The target is a DUF2218 domain-containing protein from Vibrio, possibly a single domain of it.

Target sequence: MLHAKTHVHSEHVSKYLVVLCRHFARKVHAQWDEWQGIVHFPVGTARMEVDEKRSTLSIFCEAEDDKQLAMLKQVLEQHMEMFARRETIVLIWD

The binder is an antibody Fv, starting from: VH: EVQLVQSGAEVKKPGSSVKVSCKASGGTFRRSTISWVRQAPGQGLEWMGGIGLKYDYTNYAQKFQGRVTITADESTSTAYMELSSLRSEDTAVYYCARKNVFSPPDEADSWGQGTLVTVSS VL: NFMLTQPHSVSESPGKTVTISCTRSSGDIGDGMVYWYQQRPGSAPTTVIYRRDERPSGVPDRFSGSIDSSSNSASLTISGLKTEDEADYYCQSFDISIKGRVFGGGTKLTVL

The site centres on strands and a loop running from A30 to I38. On one side lie helical residues such as V18, R22 and R26, and on the other is R47 to K53, a stretch rich in acids. Binder residues always carry HC (heavy chain) or LC (light chain), and unmarked residues are the target's. Numbering is sequential along each chain. All structures and outcomes here are computed predictions, not laboratory measurements. Each candidate is built on and compared with the reference, the best design so far.

We begin with HC R30Y in CDR-H1, where the arginine only grazes W35. With this change, affinity is expected to stay put. The tyrosine finds no lasting partner, which suggests a peripheral position.

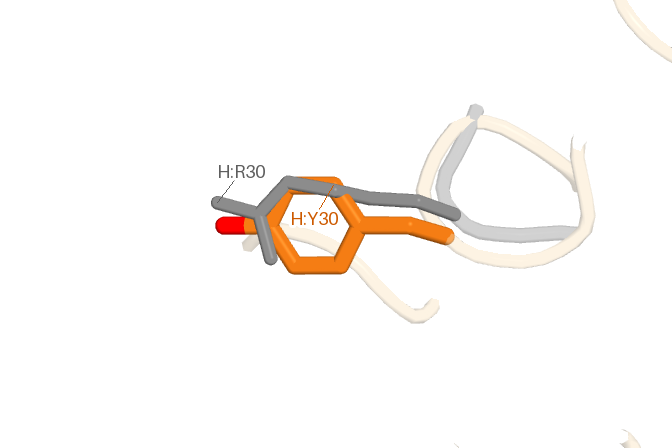
HC R30Y, with the old side chain gray and the new one orange; target residues, blue in close-ups, are too distant to appear. Each close-up shows one of several predicted models, with close polar atoms joined by dashes; the description keeps to bonds found in a majority of the models.

HC Y55K replaces a CDR-H2 tyrosine that lies against W35, E49, V50 and D51 and hydrogen-bonds to E49. For this variant, predicted affinity declines. Lysine merely brushes D51, and the salt bridge from HC D56 to K53 disappears. Even beside acids, a positive charge apparently cannot replace the ring's fit.

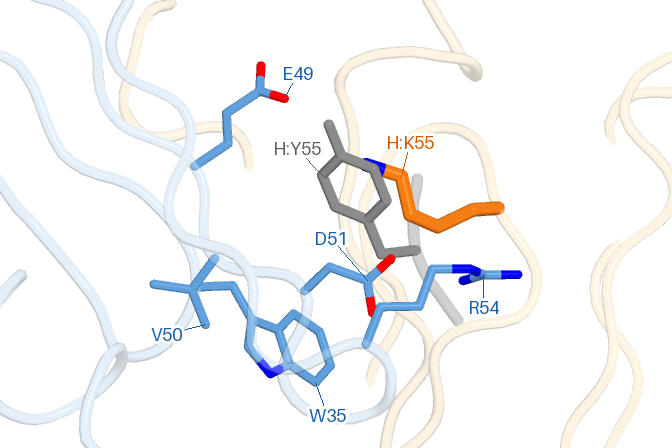
HC Y55K beside W35, E49, V50 and D51.

Next come HC S32I, HC Y55W and HC F102Y together. The serine skims W35, the tyrosine holds E49 and its neighbours, and the CDR-H3 phenylalanine rests on Q36, I38 and R47. This variant is predicted to bind far less strongly than the reference. Isoleucine adds no contact, while HC Y102 gains hydrogen bonds to E49 and the M48 backbone. Tryptophan keeps W35 and D51 but loses E49 and V50, a plausible cause that this combination cannot isolate.

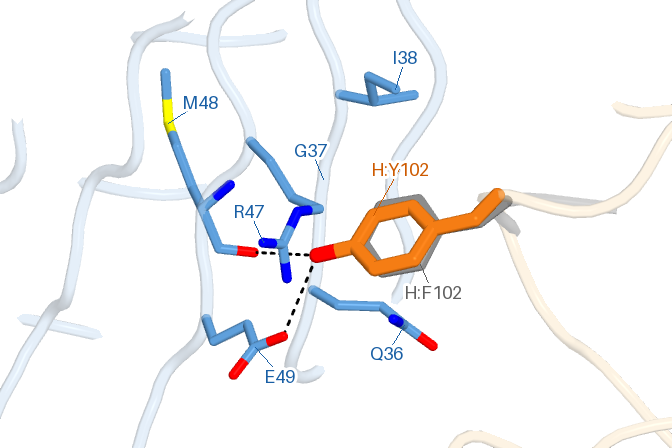
HC F102Y beside Q36, I38, R47, M48 and E49.

LC R51N and LC I96L alter a CDR-L2 arginine hydrogen-bonded to Q31 and a CDR-L3 isoleucine against S14 and V18. The model expects binding to rise, and this becomes the reference. Asparagine touches Q31 without that bond, and leucine keeps both helix contacts. Elsewhere, HC D56 gains a backbone hydrogen bond with K53 and HC F102 reaches E49. The local contacts do not explain the gain.

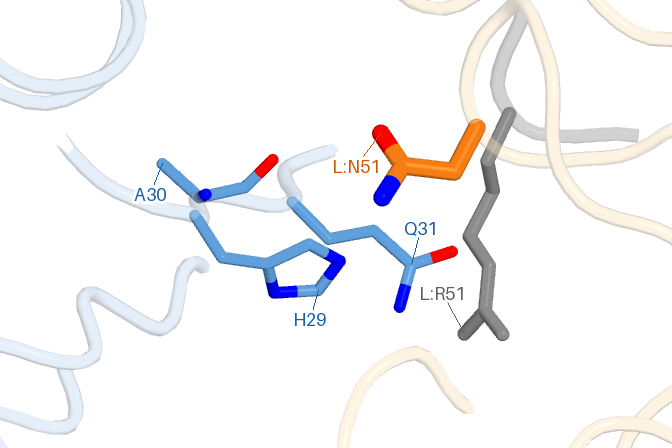
LC R51N beside H29, A30 and Q31.

HC T33W and HC F102E replace a CDR-H1 threonine hydrogen-bonded to W35 and the ring covering Q36 to I38, R47 and E49. Given these changes, the binder is predicted to bind worse. Tryptophan engages E34 and W35, and glutamate pairs with R47 but sits near E49. Lost packing and charge repulsion may outweigh the new contacts.

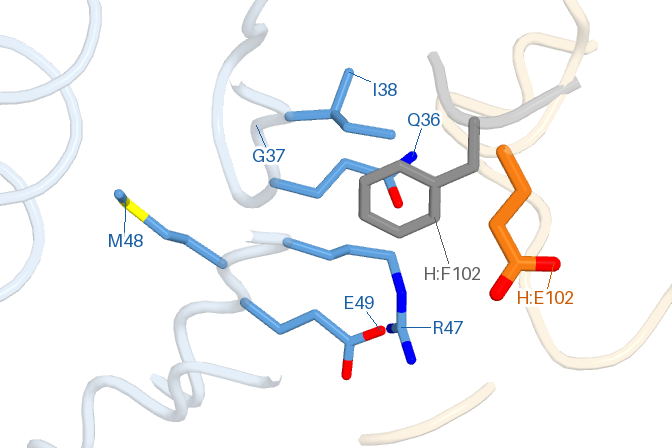
HC F102E beside Q36, I38, R47 and E49.

Consider HC Y57L with LC D31N. The CDR-H2 tyrosine leans on E34, while the CDR-L1 aspartate pairs with R22 and makes a backbone hydrogen bond with W32. Affinity is expected to stay about the same. Leucine meets W35, E52 and K53, and asparagine touches R22 without a salt bridge. W35 gains HC N59 but loses other partners, so the effects may cancel.

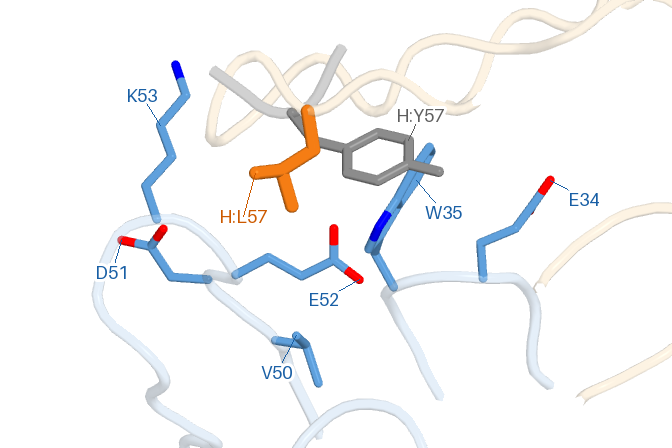
HC Y57L beside E34, W35, E52 and K53.

HC Y55D and HC D56G remove the ring over E49 to D51 and the aspartate paired with K53. Computed affinity declines sharply. HC D55 makes backbone-mediated bonds with E52 and K53 but lies near the negative D51, and glycine hardly reaches K53. Repulsion, lost packing and the missing salt bridge could all contribute.

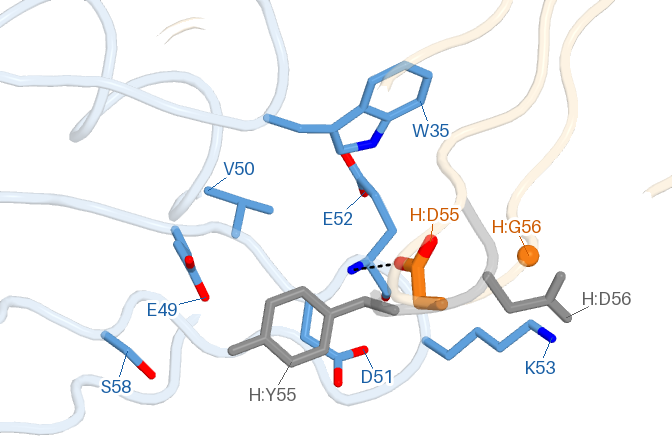
HC Y55D and HC D56G beside W35 and E49 to K53.

LC Y50A, LC N51S and LC R52L cover a framework position and the adjoining CDR-L2. The tyrosine and asparagine touch Q31, and the arginine contacts W32 and bonds to the A30 backbone. In the prediction, this variant binds less strongly than the reference. None of the replacements keeps a stable contact, so this edge of the interface probably matters as a group.

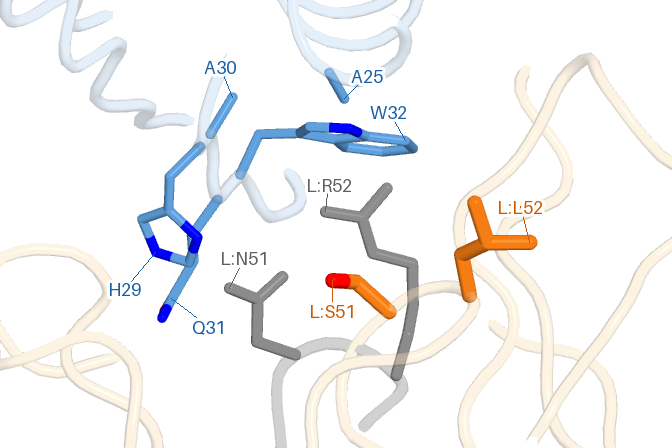
LC N51S and LC R52L beside A30, Q31 and W32.

LC K99R exchanges a CDR-L3 lysine that forms a salt bridge with E52. The model expects binding to hold. Arginine preserves the bridge and adds a hydrogen bond to S14, apparently of little value.

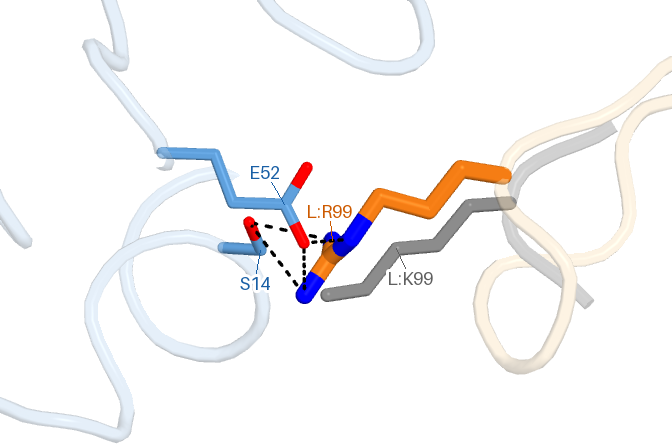
LC K99R beside S14 and E52.

HC Y57N puts a small amide in place of the tyrosine on E34. With it, the binder is predicted to bind better, and it becomes the reference. Asparagine settles against W35 and E52 and hydrogen-bonds to the backbone of V50 and E52. Packing on W35 passes from HC K54 and HC Y55 to HC T33 and HC N59. A short polar group seems to suit this spot because it can satisfy exposed backbone, which leucine's side chain cannot.

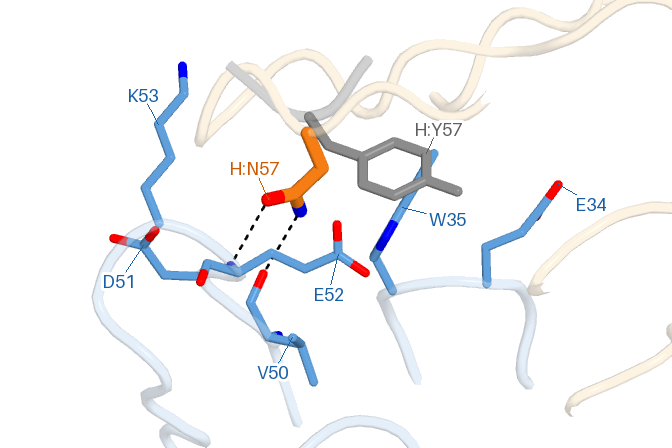
HC Y57N beside E34, W35, V50 and E52.

LC N51R restores the original arginine where asparagine now bonds to H29 and the A30 backbone. Affinity is expected to stay level. Arginine keeps the A30 bond, so either residue appears adequate here. The reference retains asparagine.

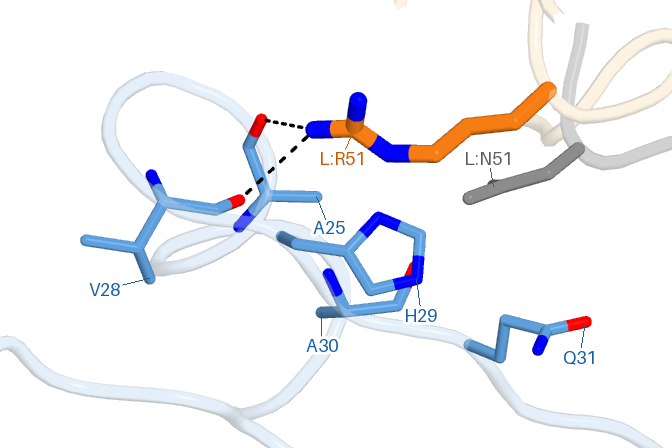
LC N51R beside H29, A30 and Q31.

HC R31D comes with LC L96I. The CDR-H1 arginine makes a backbone hydrogen bond with Q36 and sits near the positive R47, while the leucine touches K15 and V18. Predicted affinity holds steady. Aspartate keeps the Q36 bond but approaches E49, perhaps trading one repulsion for another, and isoleucine retains only V18.

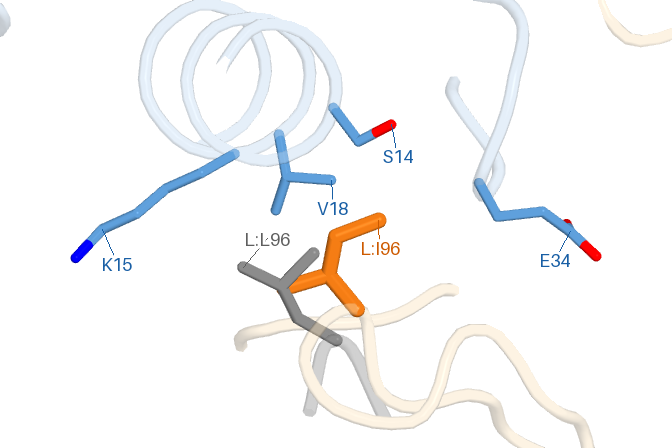
LC L96I beside S14, K15 and V18.

HC T33R, HC N57Y and LC F94R replace, respectively, a threonine contacting D33 and W35, the asparagine bonded to V50 and E52, and a CDR-L3 ring on E34. The modelled variant binds less strongly than the reference. The binder shifts, both arginines pair with E52, and tyrosine touches E52 and K53 without the backbone bonds. Losing those bonds is a likely factor, given the earlier single change, though the arginines may share the blame.

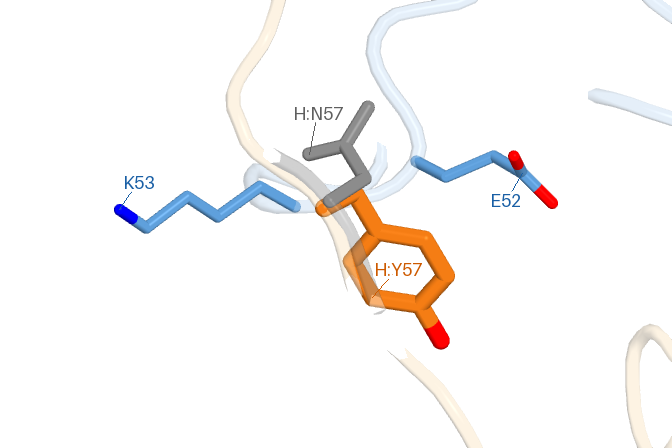
HC N57Y beside E52 and K53, with the old binder laid onto the new pose.

LC K99R returns on the present reference, where lysine again pairs with E52. Binding is expected to hold. This time arginine rests on S14 without the salt bridge, suggesting that the bridge is dispensable.

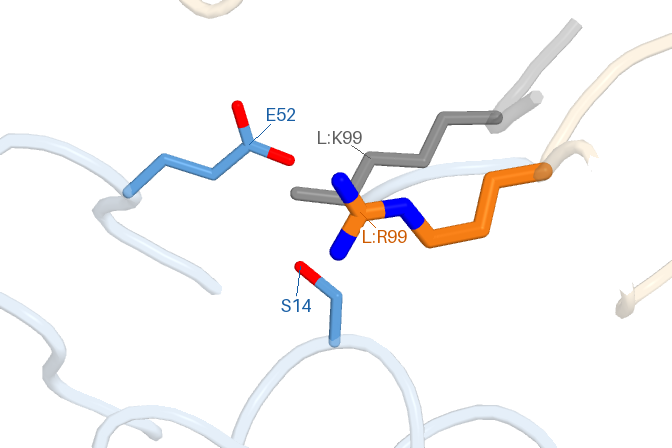
LC K99R with S14 and E52.

HC N57D and LC M33D put acids in place of the backbone-binding asparagine and a CDR-L1 methionine on Q31 and W32. The binder is predicted to bind much as before. HC D57 keeps the E52 backbone bond and pairs with K53, which may offset its closeness to D51 and E52. Meanwhile HC Y55 loses E49, HC D56 loses its salt bridge, and LC D33 touches only W32.

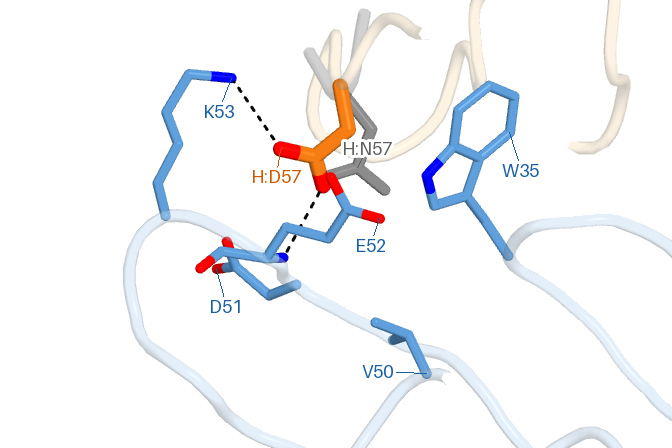
HC N57D beside W35, D51, E52 and K53.

Now take HC V101L, HC F102Y and LC F94H. The CDR-H3 valine fits against Q31 to D33, Q36 and G37, its neighbour covers Q36, I38 and R47, and the LC ring touches E34. Computed affinity stays about the same. Leucine covers less of the target, tyrosine bonds to E49 and the M48 backbone, and histidine moves to D33. New polar contacts may balance lost packing.

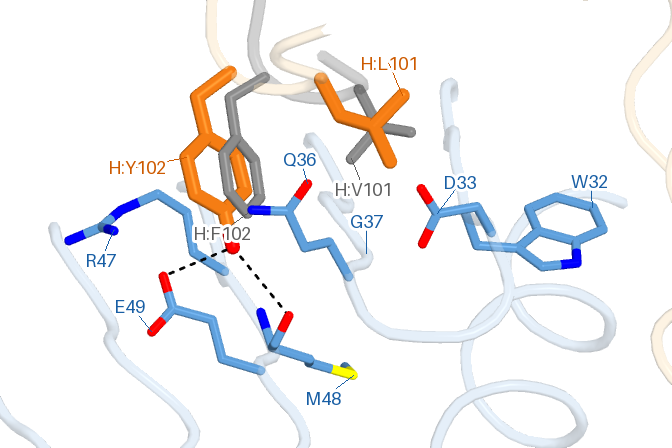
HC V101L and HC F102Y beside W32, Q36, R47, M48 and E49.

HC R31D, HC D56G and LC M33Y replace the arginine near R47, the aspartate paired with K53, and the methionine on Q31 and W32. This variant is predicted to bind more strongly and becomes the reference. HC D31 keeps the Q36 bond with no like charge nearby, glycine lets go of K53, and tyrosine lies on W32. LC D31 switches its salt bridge from R22 to R26, and LC K99 trades E52 for S14. Reduced repulsion and aromatic packing may help, but no change is isolated, and both HC changes also occur in candidates that bring no gain.

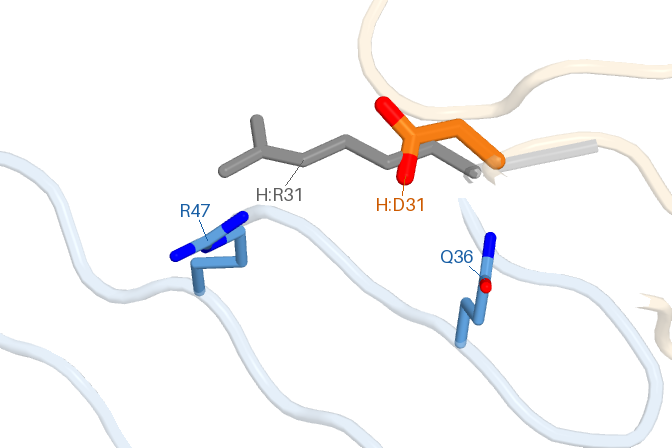
HC R31D beside Q36 and R47.

This candidate is the best overall, with a confidently modelled interface and far better predicted binding than the start. It carries HC R31D, HC D56G, HC Y57N, LC M33Y, LC R51N and LC I96L.

Its sequence is: VH: EVQLVQSGAEVKKPGSSVKVSCKASGGTFRDSTISWVRQAPGQGLEWMGGIGLKYGNTNYAQKFQGRVTITADESTSTAYMELSSLRSEDTAVYYCARKNVFSPPDEADSWGQGTLVTVSS VL: NFMLTQPHSVSESPGKTVTISCTRSSGDIGDGYVYWYQQRPGSAPTTVIYNRDERPSGVPDRFSGSIDSSSNSASLTISGLKTEDEADYYCQSFDLSIKGRVFGGGTKLTVL

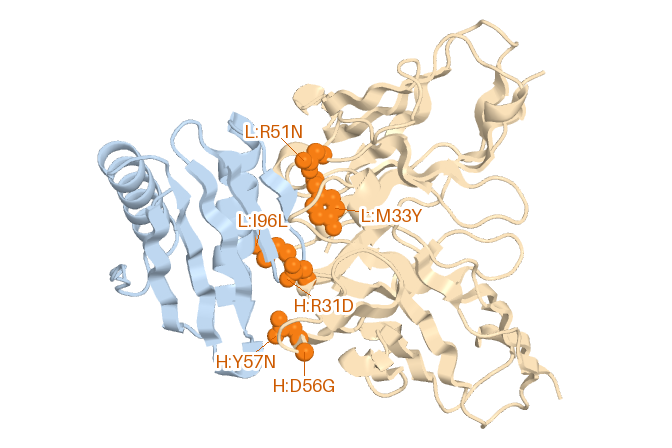
The whole final complex, with the target pale blue, the binder pale orange, and side chains that differ from the start as orange spheres.

For this target, the predictions favor a tyrosine at HC 55, lying along E49 to D51, and a short polar residue at HC 57, such as asparagine, bonded to the backbone around E52. Single changes support both preferences. With less certainty, they favor an aliphatic residue at HC 101 against Q31, W32 and Q36, an aromatic ring at HC 102 over I38 and R47, and a small threonine at HC 33 beside W35. On the LC, they favor side chains at LC 50 to 52 able to reach A30 to W32, and they accept leucine or isoleucine at LC 96 against V18.

The predictions argue against charged residues at HC 55 and against stripping the contacts around CDR-L2. Bulky residues at HC 33 and glutamate at HC 102 also look unfavorable, although they appear only in combinations. New salt bridges bring no dependable gain in predicted binding, and this surface seems to reward close packing and hydrogen bonds to its backbone more.